# Side-chain swaps in a nanobody against a fungal ACT domain protein

The target was a CASTOR ACT domain-containing protein from Agaricomycetes, possibly a single domain of it: MPPPADHPAFRLQVLQQIFDVKQYPCDHDILDVLDSLRASLNQAGLFSLTRTAEEVSIVHQAYEGEGRWKCIKILGPMDFGLTGVMCNFTAPLKEAKIPVFVISTWNTDYVLIPAGDVDKAVAVLTHDGWQFV

The starting binder was a nanobody, numbered sequentially like the target: EVQLVESGGGLVQAGGSLRLSCAASGFTISGYAMTWYRQAPGKEREWVAAITSDGEIYYADSVKGRFTISRDNSKNTVYLQMNSLKPEDTAVYYCNVFISSDDTPNGFYWGQGTQVTVSS

Computed backbone of the complex, before any changes:
Amino acid sequence: MPPPADHPAFRLQVLQQIFDVKQYPCDHDILDVLDSLRASLNQAGLFSLTRTAEEVSIVHQAYEGEGRWKCIKILGPMDFGLTGVMCNFTAPLKEAKIPVFVISTWNTDYVLIPAGDVDKAVAVLTHDGWQFV
Amino acid sequence: EVQLVESGGGLVQAGGSLRLSCAASGFTISGYAMTWYRQAPGKEREWVAAITSDGEIYYADSVKGRFTISRDNSKNTVYLQMNSLKPEDTAVYYCNVFISSDDTPNGFYWGQGTQVTVSS
Repeated sequence: MPPPADHPAFRLQVLQQIFDVKQYPCDHDILDVLDSLRASLNQAGLFSLTRTAEEVSIVHQAYEGEGRWKCIKILGPMDFGLTGVMCNFTAPLKEAKIPVFVISTWNTDYVLIPAGDVDKAVAVLTHDGWQFV
Repeated sequence: EVQLVESGGGLVQAGGSLRLSCAASGFTISGYAMTWYRQAPGKEREWVAAITSDGEIYYADSVKGRFTISRDNSKNTVYLQMNSLKPEDTAVYYCNVFISSDDTPNGFYWGQGTQVTVSS
């Protein structure tokens, strides 16, 4: 479904970097995990760590020639009261059978797409009325 | 250097047909979605059709059933067959690709366009 409005906050950007997602047991030493990912932590860019009672999940920039994911950022910032933005964004991706991995921040959403599906994701999103920067 | 060169435009009477070509160089089209846009004078650029790397095809509602996008990977070329042309199809037609690779900066690349004029 198209974006809620023709507004710069709903423009999309494909980030230059390629990413990996890693999983660790929830009782794994977080400092050891961060130490093993020091190169990614030293780079300016998207890094995400989520810990639950069941796991530690990390999104980090991959080394050149590695990585499974590209990221489409909704530029934002988006008001917490907005509804349906992610539903509208993911609908054309669902129709195209493209899996997503979503990371939400205070300002916006970052959506990981399998690297081999990025061209198709851009095609279906632009067909649906989304605009990229 | 990535380049897209459109050709095949011209003047045609309503109801007629044209075939546009987009010759690509500096990258291999088989790995990317290729898209046609058009822009009429005084209007915003309009999305027309796309073909993905795995061969899925999408059309704008305004052209469905009249236009056919295709590609020939051996010639590194994308085509737009336009049938049953209408005066409202008059525009400059642009070929476009989004490239995300290690060898080329992420971005959208555009051709210079080819003029299509449909007379009534």

Nothing was measured in a laboratory, and all structures and outcomes were computed predictions.

## Round 1: T52V

The swap T52V fell in the binder's CDR2, where Thr52 packed against Lys120 on a target helix. Carrying it, the binder was predicted to bind better than the starting design, and it became the reference, the best design so far.

Val52 still rested on Lys120. Valine resembles threonine with a methyl in place of the hydroxyl, which probably suited lysine's hydrocarbon stem. Elsewhere, the binder's Asn106 gained a hydrogen bond to the target's Val14 backbone, while its Tyr58 stopped packing on the target's His127.

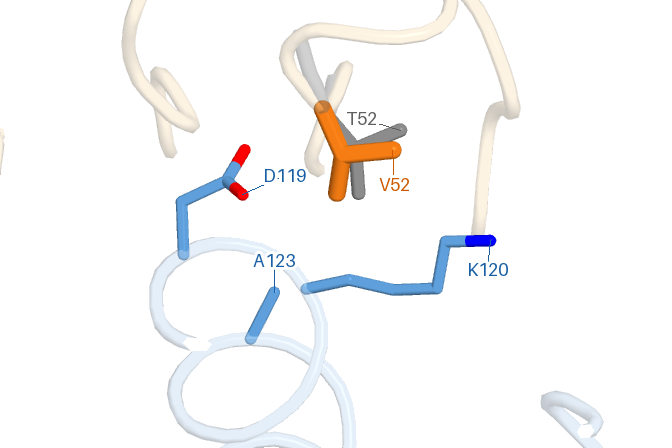
T52V near the target's Asp119, Lys120 and Ala123, with the old side chain gray, the new one orange and target residues blue. The close-ups each come from a single predicted structure, whose polar contacts are dashed; the text follows the consensus of the predictions, so the two can differ.

## Round 2: Y32F+F98L+P105W

In CDR3, the binder's Phe98 packed on the target's Val14, Val118 and Val122. Tyr32 in CDR1 and Pro105 in CDR3 only grazed the target's Asp119 and Gln16, respectively. In the modelled complex, Y32F+F98L+P105W sharply reduced affinity and was discarded.

Phe32 and Trp105 remained peripheral, and Leu98 merely brushed Val14 and Val122. Hydrogen bonds from the binder's Trp47 and Asn106 also disappeared. Poorer filling of the valine patch was a plausible cause, although no swap was tested alone.

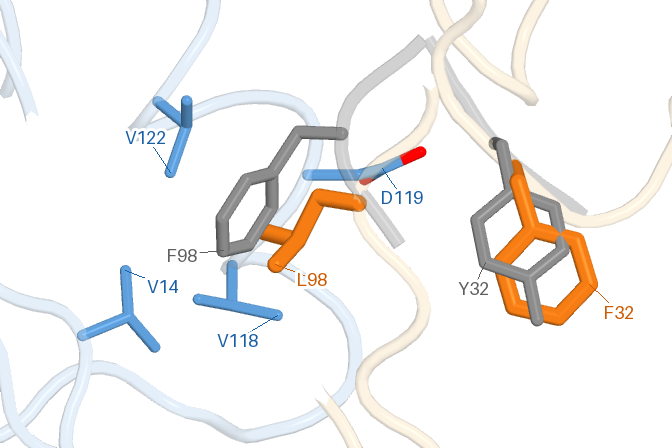
F98L and Y32F near the target's Val14, Val118, Asp119 and Val122.

## Round 3: Y58V

Tyr58, in the binder's CDR2, lay against Val124 on the target helix. By the model's reckoning, Y58V was a much weaker binder than the reference, and it was dropped.

No reliable binding arrangement emerged, so there were no new contacts to inspect. Valine is short and branches close to the backbone, and it may have been unable to reach the helix.

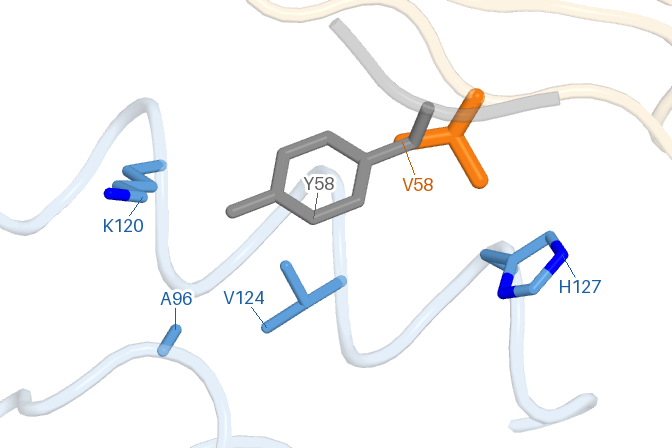
Y58V near the target's Ala96, Lys120, Val124 and His127.

## Round 4: S100G

The binder's Ser100, in CDR3, formed a hydrogen bond with Lys70 on a target strand. With S100G, predicted binding fell far below that of the reference, which stayed in place.

Gly100 made only glancing contact with Lys70, and renewed packing of the binder's Tyr58 on the target's His127 did not compensate. Having no side chain at all may have left a gap and made the loop too flexible.

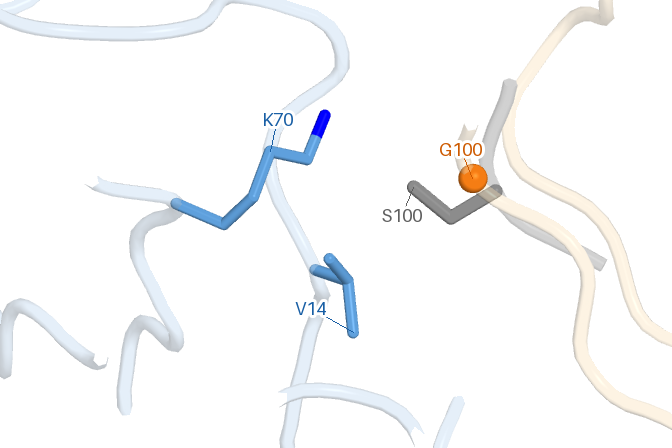
S100G near the target's Val14 and Lys70.

## Round 5: F108K

Phe108, late in the binder's CDR3, packed on the target's Val122 and Phe132. For the complex, F108K was computed to be a strongly affinity-reducing change, and it was not kept.

The model could not place this variant with confidence. A long, positively charged side chain was probably costly to accommodate beside these nonpolar residues.

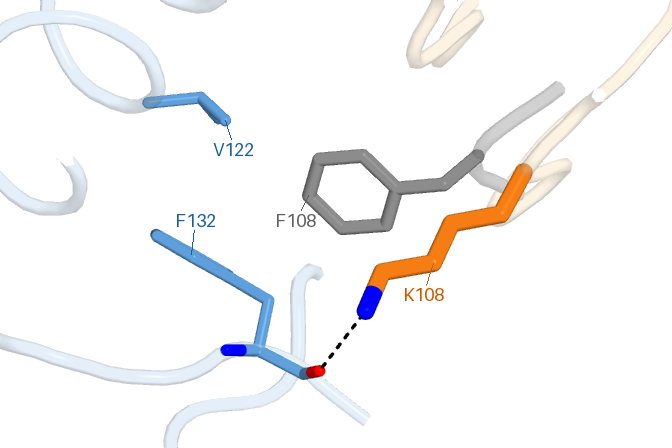
F108K near the target's Val122 and Phe132.

## Round 6: F108N

The next swap, F108N, replaced the same binder ring that lay against the target's Val122 and Phe132. The model judged this variant a stronger binder than the reference, and it became the new reference.

Asn108 formed a hydrogen bond to the backbone of Phe132. The binder's Phe98 now packed on Phe132 too, while its Val52 and Ser100 settled against the target's Asp119 and Val14, respectively. Its Ala33 and Asn106 lost some hydrogen bonds. A compact, neutral amide apparently suited the exposed backbone here, with Phe98 taking over the nonpolar contact.

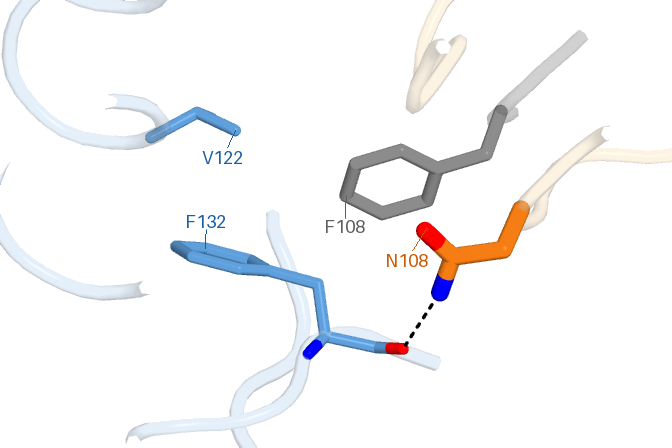
F108N near the target's Val122 and Phe132.

## Round 7: D54W

Asp54, in the binder's CDR2, made a salt bridge with the target's Lys120. Carrying D54W, the binder was expected to be severely impaired in binding, so the reference stood.

The prediction gave no dependable complex. Tryptophan removed a complementary charge and added a bulky ring, and either could have been responsible.

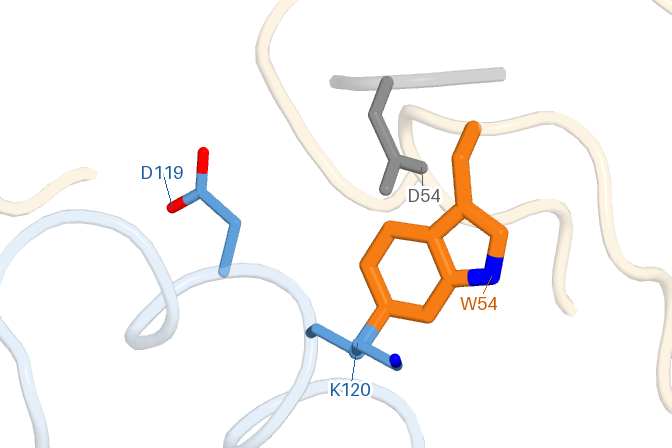
D54W near the target's Asp119 and Lys120.

## Round 8: Y32I+D54G+G107T

The binder's Tyr32 skimmed the target's Asp119, its Asp54 paired with the target's Lys120, and its Gly107 in CDR3 had no stable partner. Together, Y32I+D54G+G107T caused a large drop in modelled affinity and were set aside.

Ile32 still only skimmed Asp119, and neither Gly54 nor Thr107 held a contact, though the binder's Ala33 regained its backbone hydrogen bond to Asp119. The missing salt bridge was a likely contributor, consistent with round 7, but the other swaps could have shared the blame.

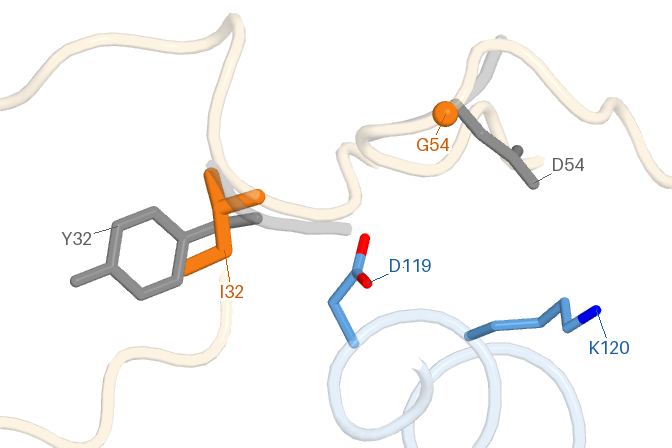
D54G and Y32I near the target's Asp119 and Lys120.

## Round 9: A33S

Ala33, in the binder's CDR1, sat against the target's Asp119. By the model's estimate, A33S was about as good a binder as the reference, and it was not adopted.

Ser33 bonded to Asp119 through both backbone and hydroxyl. Among other shifts, the binder's Trp47 lost its hydrogen bond to the target's Thr126, its Val52 and Ser100 lost some packing, and its Glu44 approached the target's like-charged Asp6. Gains and losses may have cancelled.

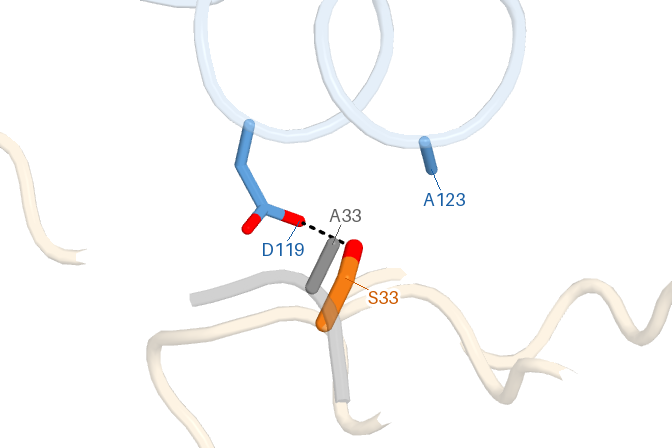
A33S near the target's Asp119 and Ala123.

## Round 10: A33R

The swap A33R placed arginine at the same CDR1 position, where alanine touched the target's Asp119. Predicted binding was far poorer than for the reference, and alanine stayed.

No convincing docked structure was found. Although arginine can pair with aspartate, a site that accepted alanine and serine probably lacked room for it.

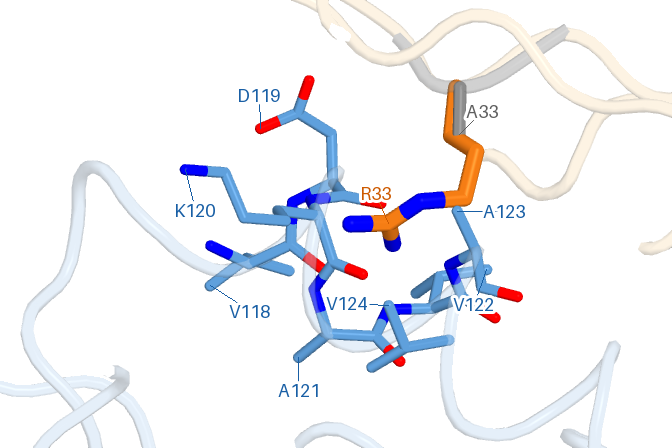
A33R, laid onto the earlier design's pose, beside target residues Val118 through Val124.

## Round 11: D102E

The binder's Asp102, in CDR3, lightly touched Gln16 on a target loop. In the computed complex, D102E was essentially affinity-neutral, and the reference was retained.

Glu102 touched Gln16 just as lightly. Lengthening a peripheral side chain while keeping its charge apparently mattered little.

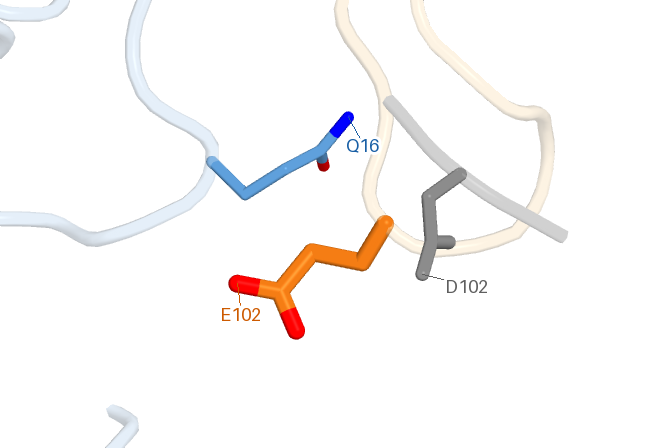
D102E near the target's Gln16, with the old binder laid onto the new pose.

## Round 12: S53A

Ser53, in the binder's CDR2, formed hydrogen bonds to the target's Asp119 through its backbone and its hydroxyl. The model rated S53A roughly equal to the reference as a binder, so serine remained.

Ala53 preserved the backbone bond. The hydroxyl thus seemed dispensable, perhaps because its bond only just repaid the cost of shedding water.

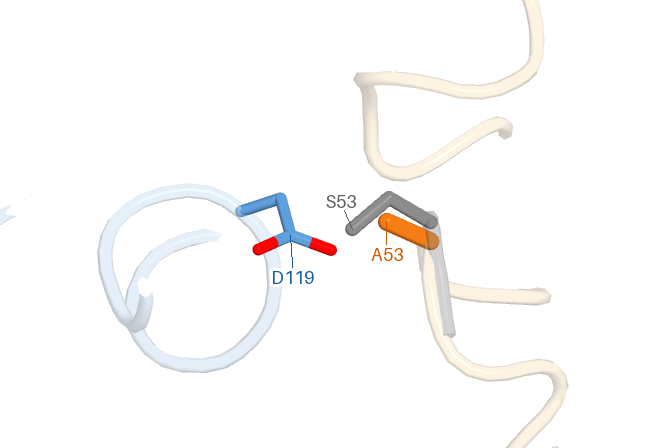
S53A near the target's Asp119.

## Round 13: Y59R+D102N+N108Q

Tyr59 in the binder's CDR2 and Asp102 in its CDR3 brushed the target's His127 and Gln16, respectively, while its Asn108 bonded to the target's Phe132 backbone. Carrying Y59R+D102N+N108Q, the binder was predicted to bind less well than the reference, and the set was rejected.

Arg59 made a backbone hydrogen bond to His127, Asn102 lost touch, and Gln108 kept the Phe132 bond. The binder's Ser101 and Asn106 gained backbone bonds to Gln16, while its Ser100 stopped packing on the target's Val14. These contacts did not clearly explain the decline or single out a swap.

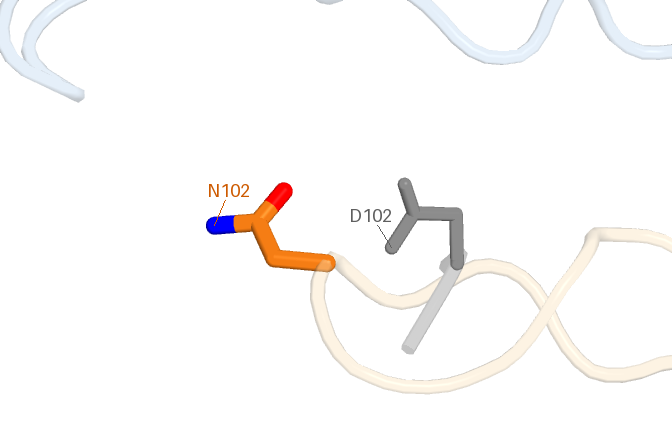
D102N, with the old binder laid onto the new pose and no target residue close enough to draw.

## Round 14: E56Y

Glu56, in the binder's CDR2, joined Asp54 in forming salt bridges to the target's Lys120. For the modelled complex, E56Y was an affinity-reducing change, and it was not carried forward.

Tyr56 packed on Lys120 instead. Ring contact with the lysine was probably an incomplete substitute for charge pairing.

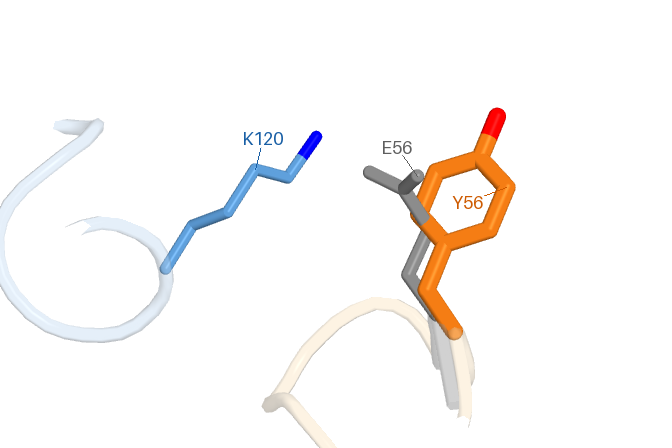
E56Y near the target's Lys120.

## Round 15: A50D

The binder's Ala50, in CDR2, was in faint contact with Ala123 on the target helix. According to the model, A50D was a far weaker binder than the reference, and it was abandoned.

Its position on the target could not be predicted reliably. Aspartate may have buried a charge against a nonpolar surface that offered no partner.

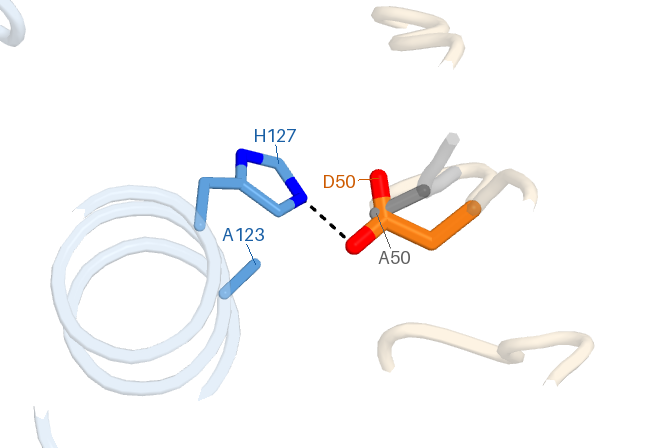
A50D near the target's Ala123 and His127.

## Round 16: S53R

The swap S53R returned to the binder's Ser53 and its hydrogen bonds with the target's Asp119. With arginine there, computed binding was greatly impaired, and the reference was unchanged.

No trustworthy complex resulted. Since alanine had been tolerated, the added bulk or charge was a likelier cause than the missing hydroxyl.

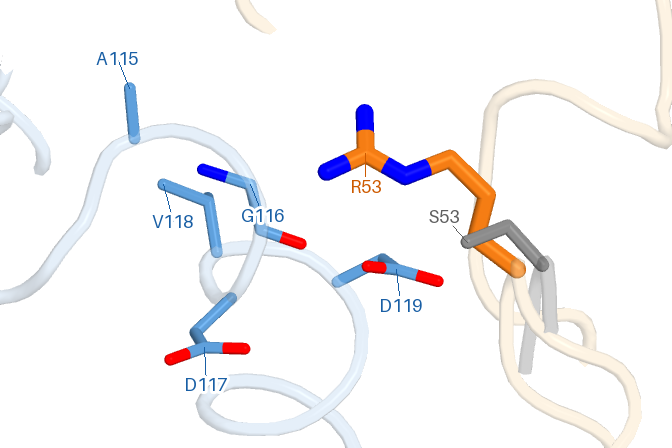
S53R, laid onto the earlier design's pose, beside target residues Ala115 through Asp119.

## Round 17: Y58L+S100V+N106Q

In the reference, the binder's Tyr58 packed on the target's Val124 and its Ser100 on the target's Val14, while its Asn106 in CDR3 had no lasting contact. In the predicted complex, Y58L+S100V+N106Q enhanced affinity, and all three swaps were kept.

Leu58 packed on the target's Ala123 as well as Val124, plausibly reaching where valine could not. Val100 offered Val14 a nonpolar partner, and the longer Gln106 both packed on Val14 and bonded to its backbone. The binder's Glu44 drew near the target's Asp6, a possible repulsion. No individual swap could be credited with the gain.

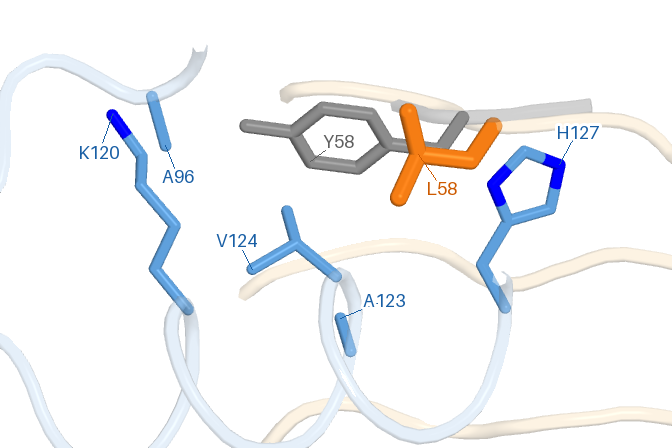
Y58L near the target's Ala96, Lys120, Ala123, Val124 and His127.

## What the predictions favored

The best design overall carried T52V+Y58L+S100V+N106Q+F108N. It had a confidently modelled interface and was predicted to bind far better than the starting nanobody.

Its sequence was: EVQLVESGGGLVQAGGSLRLSCAASGFTISGYAMTWYRQAPGKEREWVAAIVSDGEILYADSVKGRFTISRDNSKNTVYLQMNSLKPEDTAVYYCNVFIVSDDTPQGNYWGQGTQVTVSS

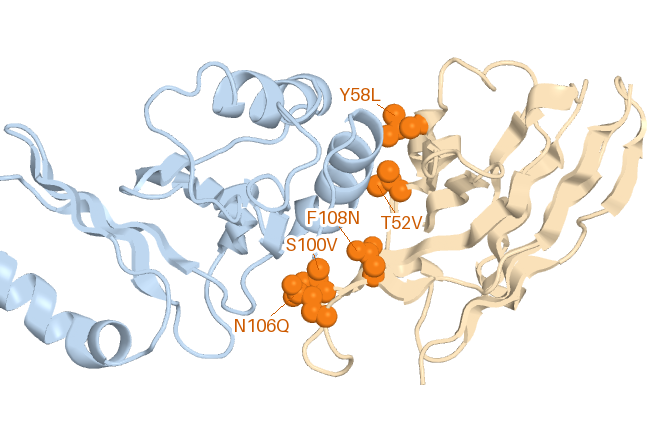
The final complex, with the target pale blue, the binder pale orange and side chains that differ from the start as orange spheres.

Along the target helix, the predictions favored acidic binder residues at 54 and 56 to pair with Lys120, valine at 52 against Asp119 and Lys120, and small residues at 33 and 53 beside Asp119. Binder position 58 appeared to need the reach of leucine or tyrosine to meet the target's Val124. The binder's Trp47, never varied, held the target's Thr126 and His127.

In CDR3, the favored design kept Phe98 against the target's Val14, Val122, Phe132 and Val133. Asn108 bonded to the target's Phe132 backbone, and Val100 and Gln106, tested only in combination, met the target's Val14. Binder position 102 seemed to accept either acidic residue.

The predictions argued against arginine at binder positions 33 and 53, aspartate at 50, lysine at 108, valine at 58, glycine at 100, and aromatic replacements for the acids at 54 and 56. Extra hydrogen bonds did not by themselves raise predicted affinity; close nonpolar fit and charge pairing with the target's Lys120 appeared to be better guides.